Side-chain changes in a minibinder against a Corynebacterium BIG2 domain-containing protein

The target, a BIG2 domain-containing protein from Corynebacterium: MKRFGALLLTTLTLTLPTACTNESEVDFEAPVYVTVDSLDGAKVTITKHQPLVVPVGENLDADAWTEGSVDNETVAAFEPGPSFHAVGVGTTSAQLTNPDTGEVYTFTLVAK

The starting design, a minibinder of 64 residues: SNLSELDKELIKAIEKYIMYTIDSIEMDKKYGPNKSADKWYEEQIEEQRKKIIELLKKLREKLQ

Predicted complex (target, then binder):
Amino acid sequence: MKRFGALLLTTLTLTLPTACTNESEVDFEAPVYVTVDSLDGAKVTITKHQPLVVPVGENLDADAWTEGSVDNETVAAFEPGPSFHAVGVGTTSAQLTNPDTGEVYTFTLVAK
Amino acid sequence: SNLSELDKELIKAIEKYIMYTIDSIEMDKKYGPNKSADKWYEEQIEEQRKKIIELLKKLREKLQ
């Protein structure tokens, strides 16, 4: 349902005169986007094919966001960008440090 | 009329290629560039591009 909501936003290209579009036959998984303002205390579900991407804002240097970690590295991993991706199945606490303020956002990753 | 397995796979690959391309552009516009996201989208797009090329080659062989 959440993925179908994103597809509704793109119906301009998928709204064909034939009956329903074939969107339901496309196994499309987009990244999960959670902004910095929503990250602290969040519980985010990811898969091996659907990472978490944390946009830091158009006016900030995303390349400076290099301090991220997970408590259980068999479950998930951090990449600068910043983003987190699934390594295995499980749940782990994760942290991301704002390089401008020093704030640490703590959240939960559920990898399926 | 029913589509062949190759036709269905080709349609899926083309749709994914288009969706990843559009979504990457929209996310860059909405949130600004993100190198990790760009890399992720580029990997998905490249995977679908390779599939499309391979499937078109197989279809051409079936058409002689």

The site is made mostly of loops and strands. From the binder's first helix, K16 rests on target D27, M19 and Y20 on target F28, and M27 and Y31 on target Y33. The binder's connecting loop reaches target G81, and its second helix meets target A30, P31, P51, V53, D63 and S83. Every structure and outcome described here is computed, and none has been measured. Each trial alters the running best, initially the starting design, and residues belong to the binder unless marked as the target's.

1. What does M19V/M27Y/G32L/K35N do, spanning both helices and the loop? Prediction: It ranks lower, and the starting design stays. Originally M19 and M27 lie against target F28 and Y33, G32 grazes target E58, and K35 forms a salt bridge with target D63. The variant cannot be placed reliably on the target. Losing the charge pair or the flexible glycine could matter, but the substitutions cannot be judged separately.

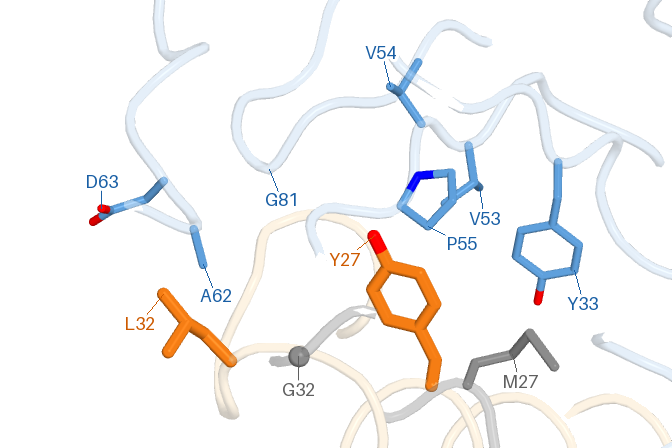
M27Y/G32L near target Y33, P55 and D63, with old side chains in gray, new ones in orange and target residues in blue. These views use one predicted model apiece and draw its polar contacts as dashes; some don't hold up in repeat predictions, and the text doesn't count them.

2. How does N34H fare in the loop? Prediction: Its rank is about the same, so N34 stays. Asparagine hydrogen-bonds to the backbone of target G81. In a shifted pose, histidine lies against target V53, G81 and P82 and bonds to the backbone of target V54, G81 and P82. The added contacts bring no clear benefit, perhaps because burying polar groups costs about what their bonds repay.

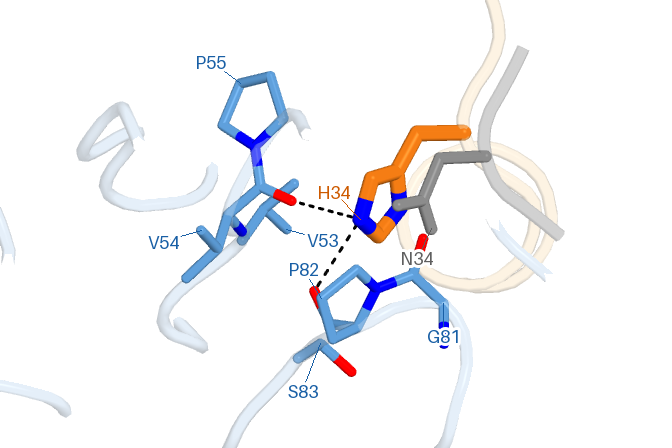
N34H beside target V53, V54, G81 and P82.

3. What about P33A, next door in the loop? Prediction: The effect is neutral, and it is not kept. Neither residue holds a lasting contact with the target, although I18 now touches target L9. The loop appears not to depend on proline's rigidity.

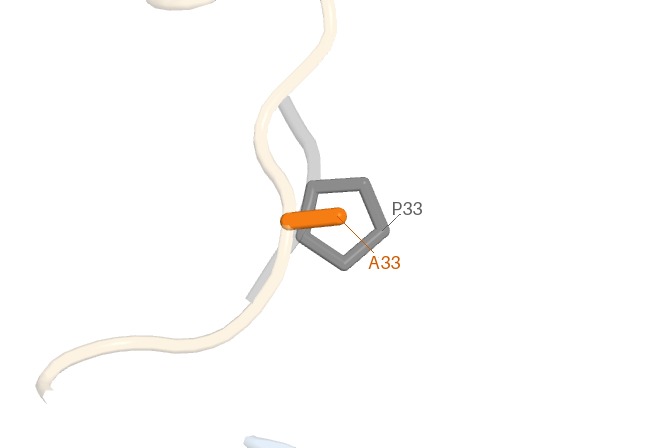
P33A, with no target residue close enough to draw.

4. What follows from W40Y in the second helix? Prediction: It ranks higher and becomes the running best. Tryptophan rests on target A30, P31 and P51. Tyrosine stays against those prolines, touches target H49 and hydrogen-bonds to the backbone of target E29 and H49. Elsewhere, N34 meets target V53 and S36 bonds to the backbone of target P80. A ring bearing a hydroxyl seems to suit this mix of proline surfaces and available backbone.

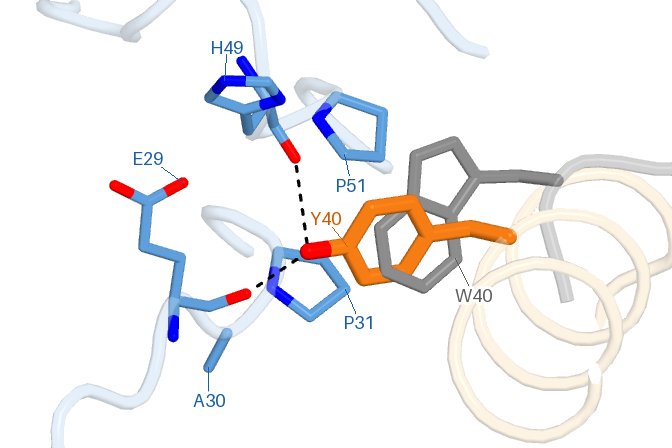
W40Y among target E29, A30, P31, H49 and P51.

5. Does T21I in the first helix change anything? Prediction: The rank hardly moves, and T21 stays. Threonine touches target L9, whereas the larger, nonpolar isoleucine finds no steady partner. S36 also loses its bond to target P80, and Y40 its packing against target H49, which suggests that these contacts contribute little.

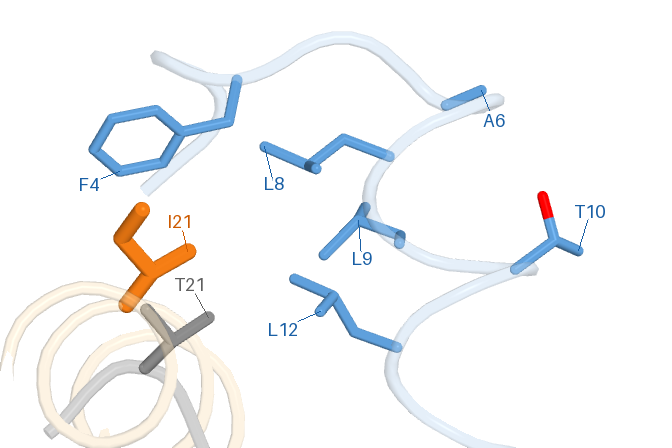
T21I near target F4, L8, L9 and L12.

6. And T21V at the same position? Prediction: Predicted binding is essentially unchanged, and the running best stands. Valine resembles threonine in shape but lacks the hydroxyl, and it touches target F4 in place of target L9. Neither nonpolar replacement offers an advantage here.

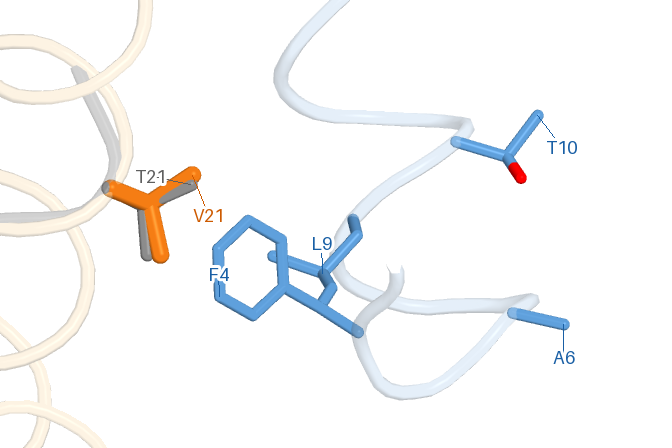
T21V near target F4, A6, L9 and T10.

7. What happens with Y31L at the end of the first helix? Prediction: Predicted binding is weaker, so Y31 stays. Tyrosine lies across target Y33, T35 and P55, while the leucine variant has no dependable bound arrangement. Leucine is hydrophobic but shorter and branched, so this patch probably favors the reach and flat face of a ring.

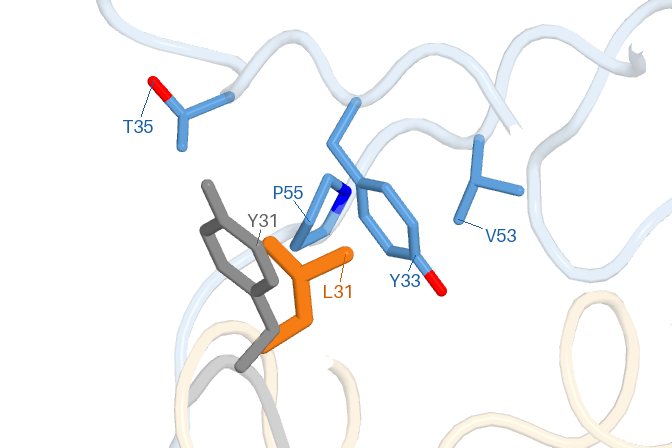
Y31L laid onto the earlier design's pose, beside target Y33, T35 and P55.

8. How does I18Q in the first helix compare? Prediction: It ranks about level and is not adopted. Isoleucine only brushes target L16, and glutamine makes no steady contact. K35 gains packing against target D63, while S36 loses its bond to target P80. Position 18 appears peripheral enough to accept a polar side chain.

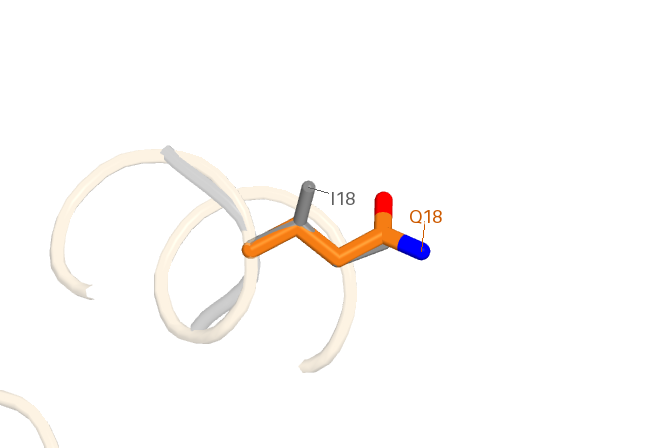
I18Q, with the old binder laid onto the new pose and no target residue near enough to draw.

9. What is the effect of M19L in the first helix? Prediction: There is no clear change, and the running best stands. Leucine keeps methionine's contact with target F28 and adds target L16, while the bond from S36 to target P80 disappears. Either nonpolar side chain seems able to cover the phenylalanine.

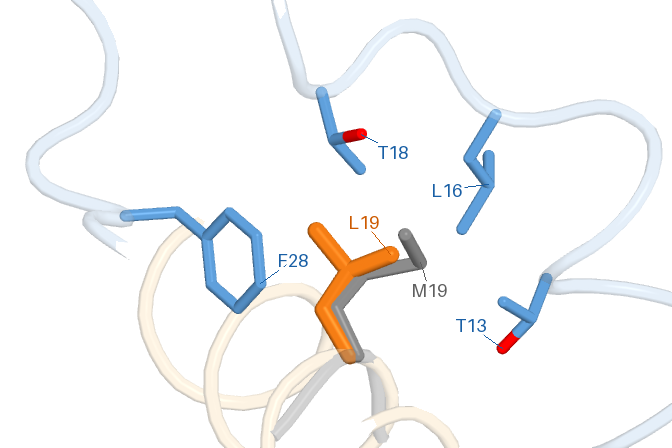
M19L near target L16 and F28, with the old binder laid onto the new pose.

10. How does N34Y fare in the loop? Prediction: A large predicted gain makes it the running best. Asparagine touches target V53 and bonds to the backbone of target G81. Tyrosine, in a shifted pose, spreads over target V53, P55, A62 and G81 and bonds to the backbone of target V56. Y40 gains packing on target E29 and A30, although its bond to target H49 and that of S36 to target P80 are lost. Tyrosine probably fills this largely nonpolar patch while reaching a backbone partner that the shorter asparagine and histidine miss.

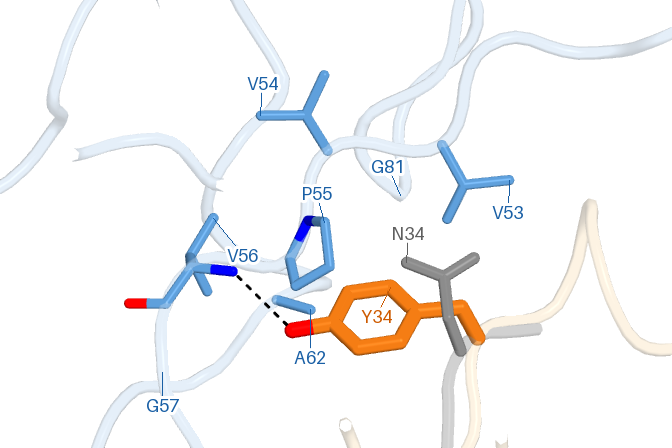
N34Y among target V53, P55, V56, A62 and G81.

11. What does Y40Q do in the second helix? Prediction: The predicted effect is negative, so Y40 stays. As the pose shifts, glutamine keeps target P31 and P51 but trades tyrosine's contacts with target E29 and A30 for packing and a backbone bond at target H49. A37 and Y41 gain target P31 and A30 respectively, while K35 loses its salt bridge to target D63. Hydrogen bonding without a ring seems a poor replacement for having both.

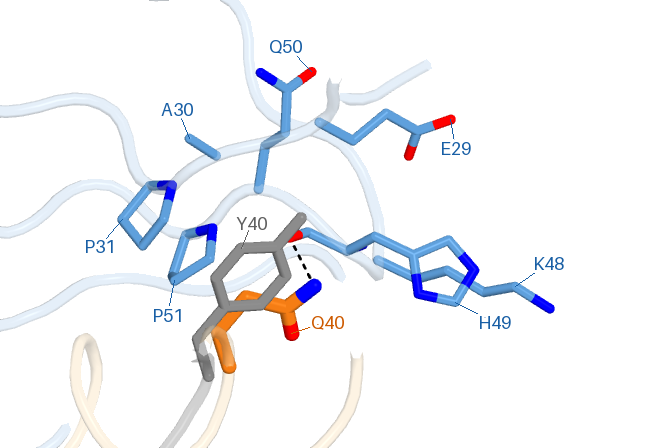
Y40Q beside target E29, P31, H49 and P51.

12. What comes of E15L/K16Y/Y31V/Y40M across the helices? Prediction: It ranks far lower and is dropped. Beforehand, E15 has no steady partner, K16 touches target D27, Y31 covers target Y33, T35 and P55, and Y40 sits by target E29 to P31 and P51. No trustworthy pose emerges afterward. Removing both tyrosines is a plausible cause given trials 7 and 11, though no substitution is isolated.

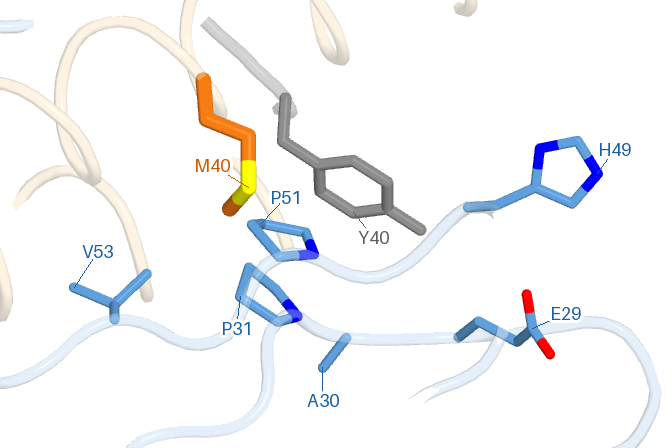
Y40M near target E29, P31 and P51, with the variant laid onto the earlier design's pose.

13. Where does M19L/S24F/Y34N/K50E rank, with changes in both helices and the loop? Prediction: It brings a large predicted loss and is not kept. L19 still touches target F28, and positions 24 and 50 have no steady contact before or after. In a shifted pose, N34 touches target V53 and G81 and bonds to the backbone of target G81 and P82, but misses target P55, V56 and A62. Y40 loses packing on target E29 and A30, while A37 gains target V53. Undoing N34Y is the likeliest cause, although the other substitutions may contribute.

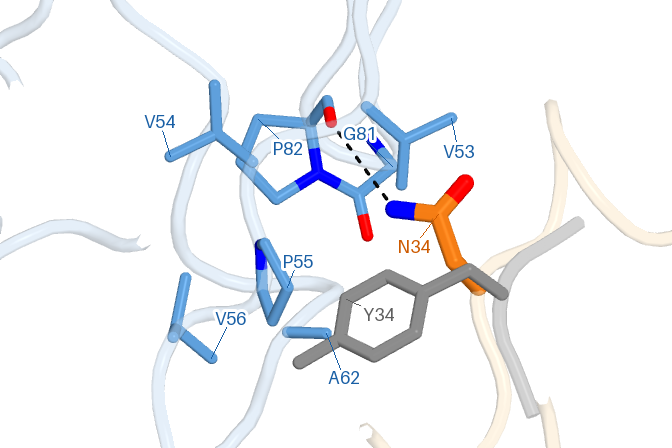
Y34N among target V53, P55, V56, G81 and P82.

14. Does K8Q, early in the first helix, make a difference? Prediction: The rank holds about steady, and K8 stays. The pose shifts, but neither lysine nor glutamine keeps contact with the target, so the positive charge here appears dispensable.

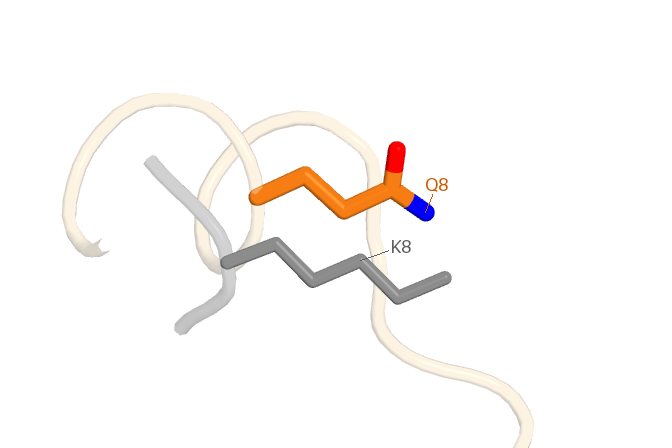
K8Q, with no target residue within drawing distance.

15. What about Y20M/M27L/Y34W/K35H, in the loop and its flanking helices? Prediction: Predicted binding is much weaker, and the running best stands. Y20 had covered target F28 and bonded to the backbone of target E29, M27 had met target Y33, and K35 had paired with target D63. Tryptophan also lacks the hydroxyl of Y34, the residue bonded to target V56. With no reliable placement for the variant, the loss cannot be assigned to any one change.

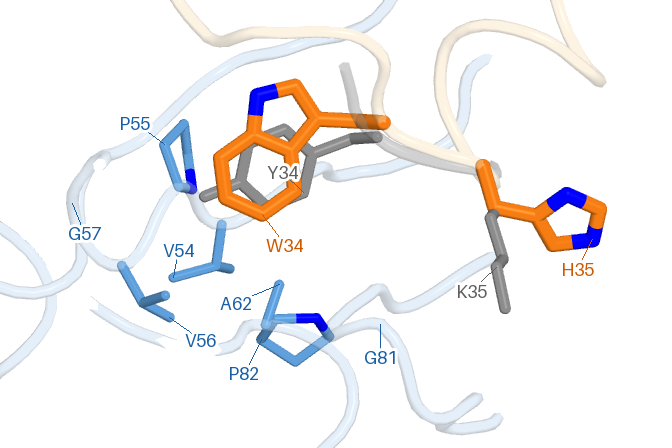
Y34W/K35H near target P55, V56, A62 and G81, with the variant laid onto the earlier design's pose.

16. How does E15Y/Y34H/K35S/Y41Q compare, again spanning the helices and loop? Prediction: The predicted effect is strongly negative, so it is set aside. E15 has no steady contact to lose, but Y34 covers the patch around target P55, K35 pairs with target D63, and Y41 rests on target P31. The new contacts are unknown because the pose is uncertain. Histidine only matches asparagine in trial 2, which makes Y34H a suspect without isolating it.

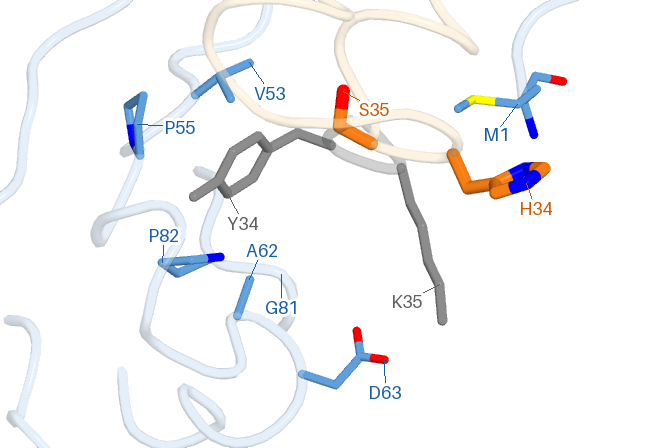
Y34H/K35S near target V53, P55, A62 and D63, with the variant laid onto the earlier design's pose.

17. What follows from E15I/M19L/E26L/S36A in the helices? Prediction: It ranks higher and becomes the running best. I15 reaches target V26, where glutamate had no steady contact, and L19 keeps target F28. Position 26 still has no lasting partner, and A36, like serine, only skims target P51, V53 and S83. The new nonpolar contact may help, as may removing negative charge near an acidic stretch of the target. M19L alone is neutral in trial 9, and the gain belongs to the set.

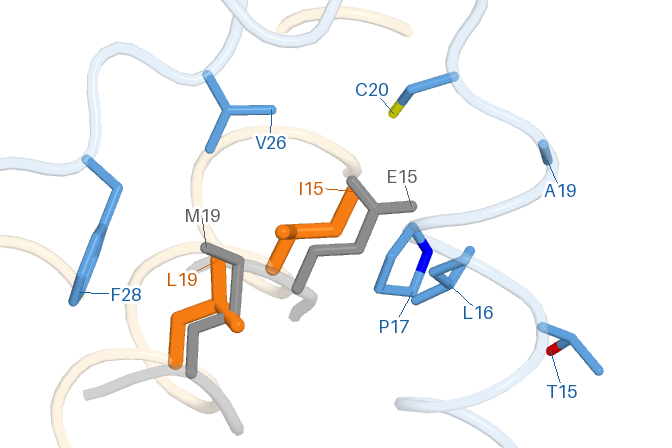
E15I/M19L near target L16, V26 and F28.

The best design overall carries E15I/M19L/E26L/N34Y/S36A/W40Y, ranks far higher than the start and has a confidently predicted interface: SNLSELDKELIKAIIKYILYTIDSILMDKKYGPYKAADKYYEEQIEEQRKKIIELLKKLREKLQ

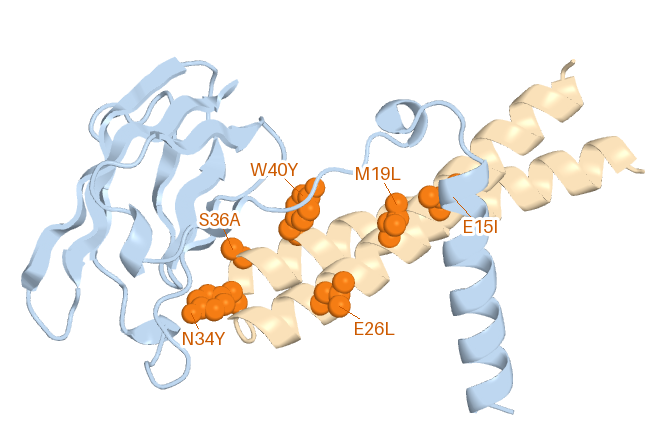
The whole final complex, with the target in pale blue, the binder in pale orange and side chains that differ from the start as orange spheres.

What does this target want from a binder? The predictions favor tyrosines that combine ring packing with a hydrogen bond to the target's backbone. The clearest is Y34, which covers target V53, P55, A62 and G81 and bonds to target V56. Y40 does similar work against target P31 and P51, bonding to target E29, and outranks both tryptophan and glutamine. Y31, lying on target Y33, T35 and P55, is preferred to leucine.

Around these, the favored design places nonpolar or aromatic side chains on matching surfaces: I15 on target V26, L19 and Y20 on target F28, M27 on target Y33, and Y41 on target P31. K16 and K35 supply positive charges for target D27 and D63. The individual value of these supporting residues is less certain, since most change only in combination.

The predictions argue against replacing the tyrosines at 31, 34 and 40 with smaller side chains, or disturbing several established aromatic and charged contacts together. The single substitutions tried at 8, 18, 21 and 33 offer little, and added contacts alone do not ensure a predicted gain.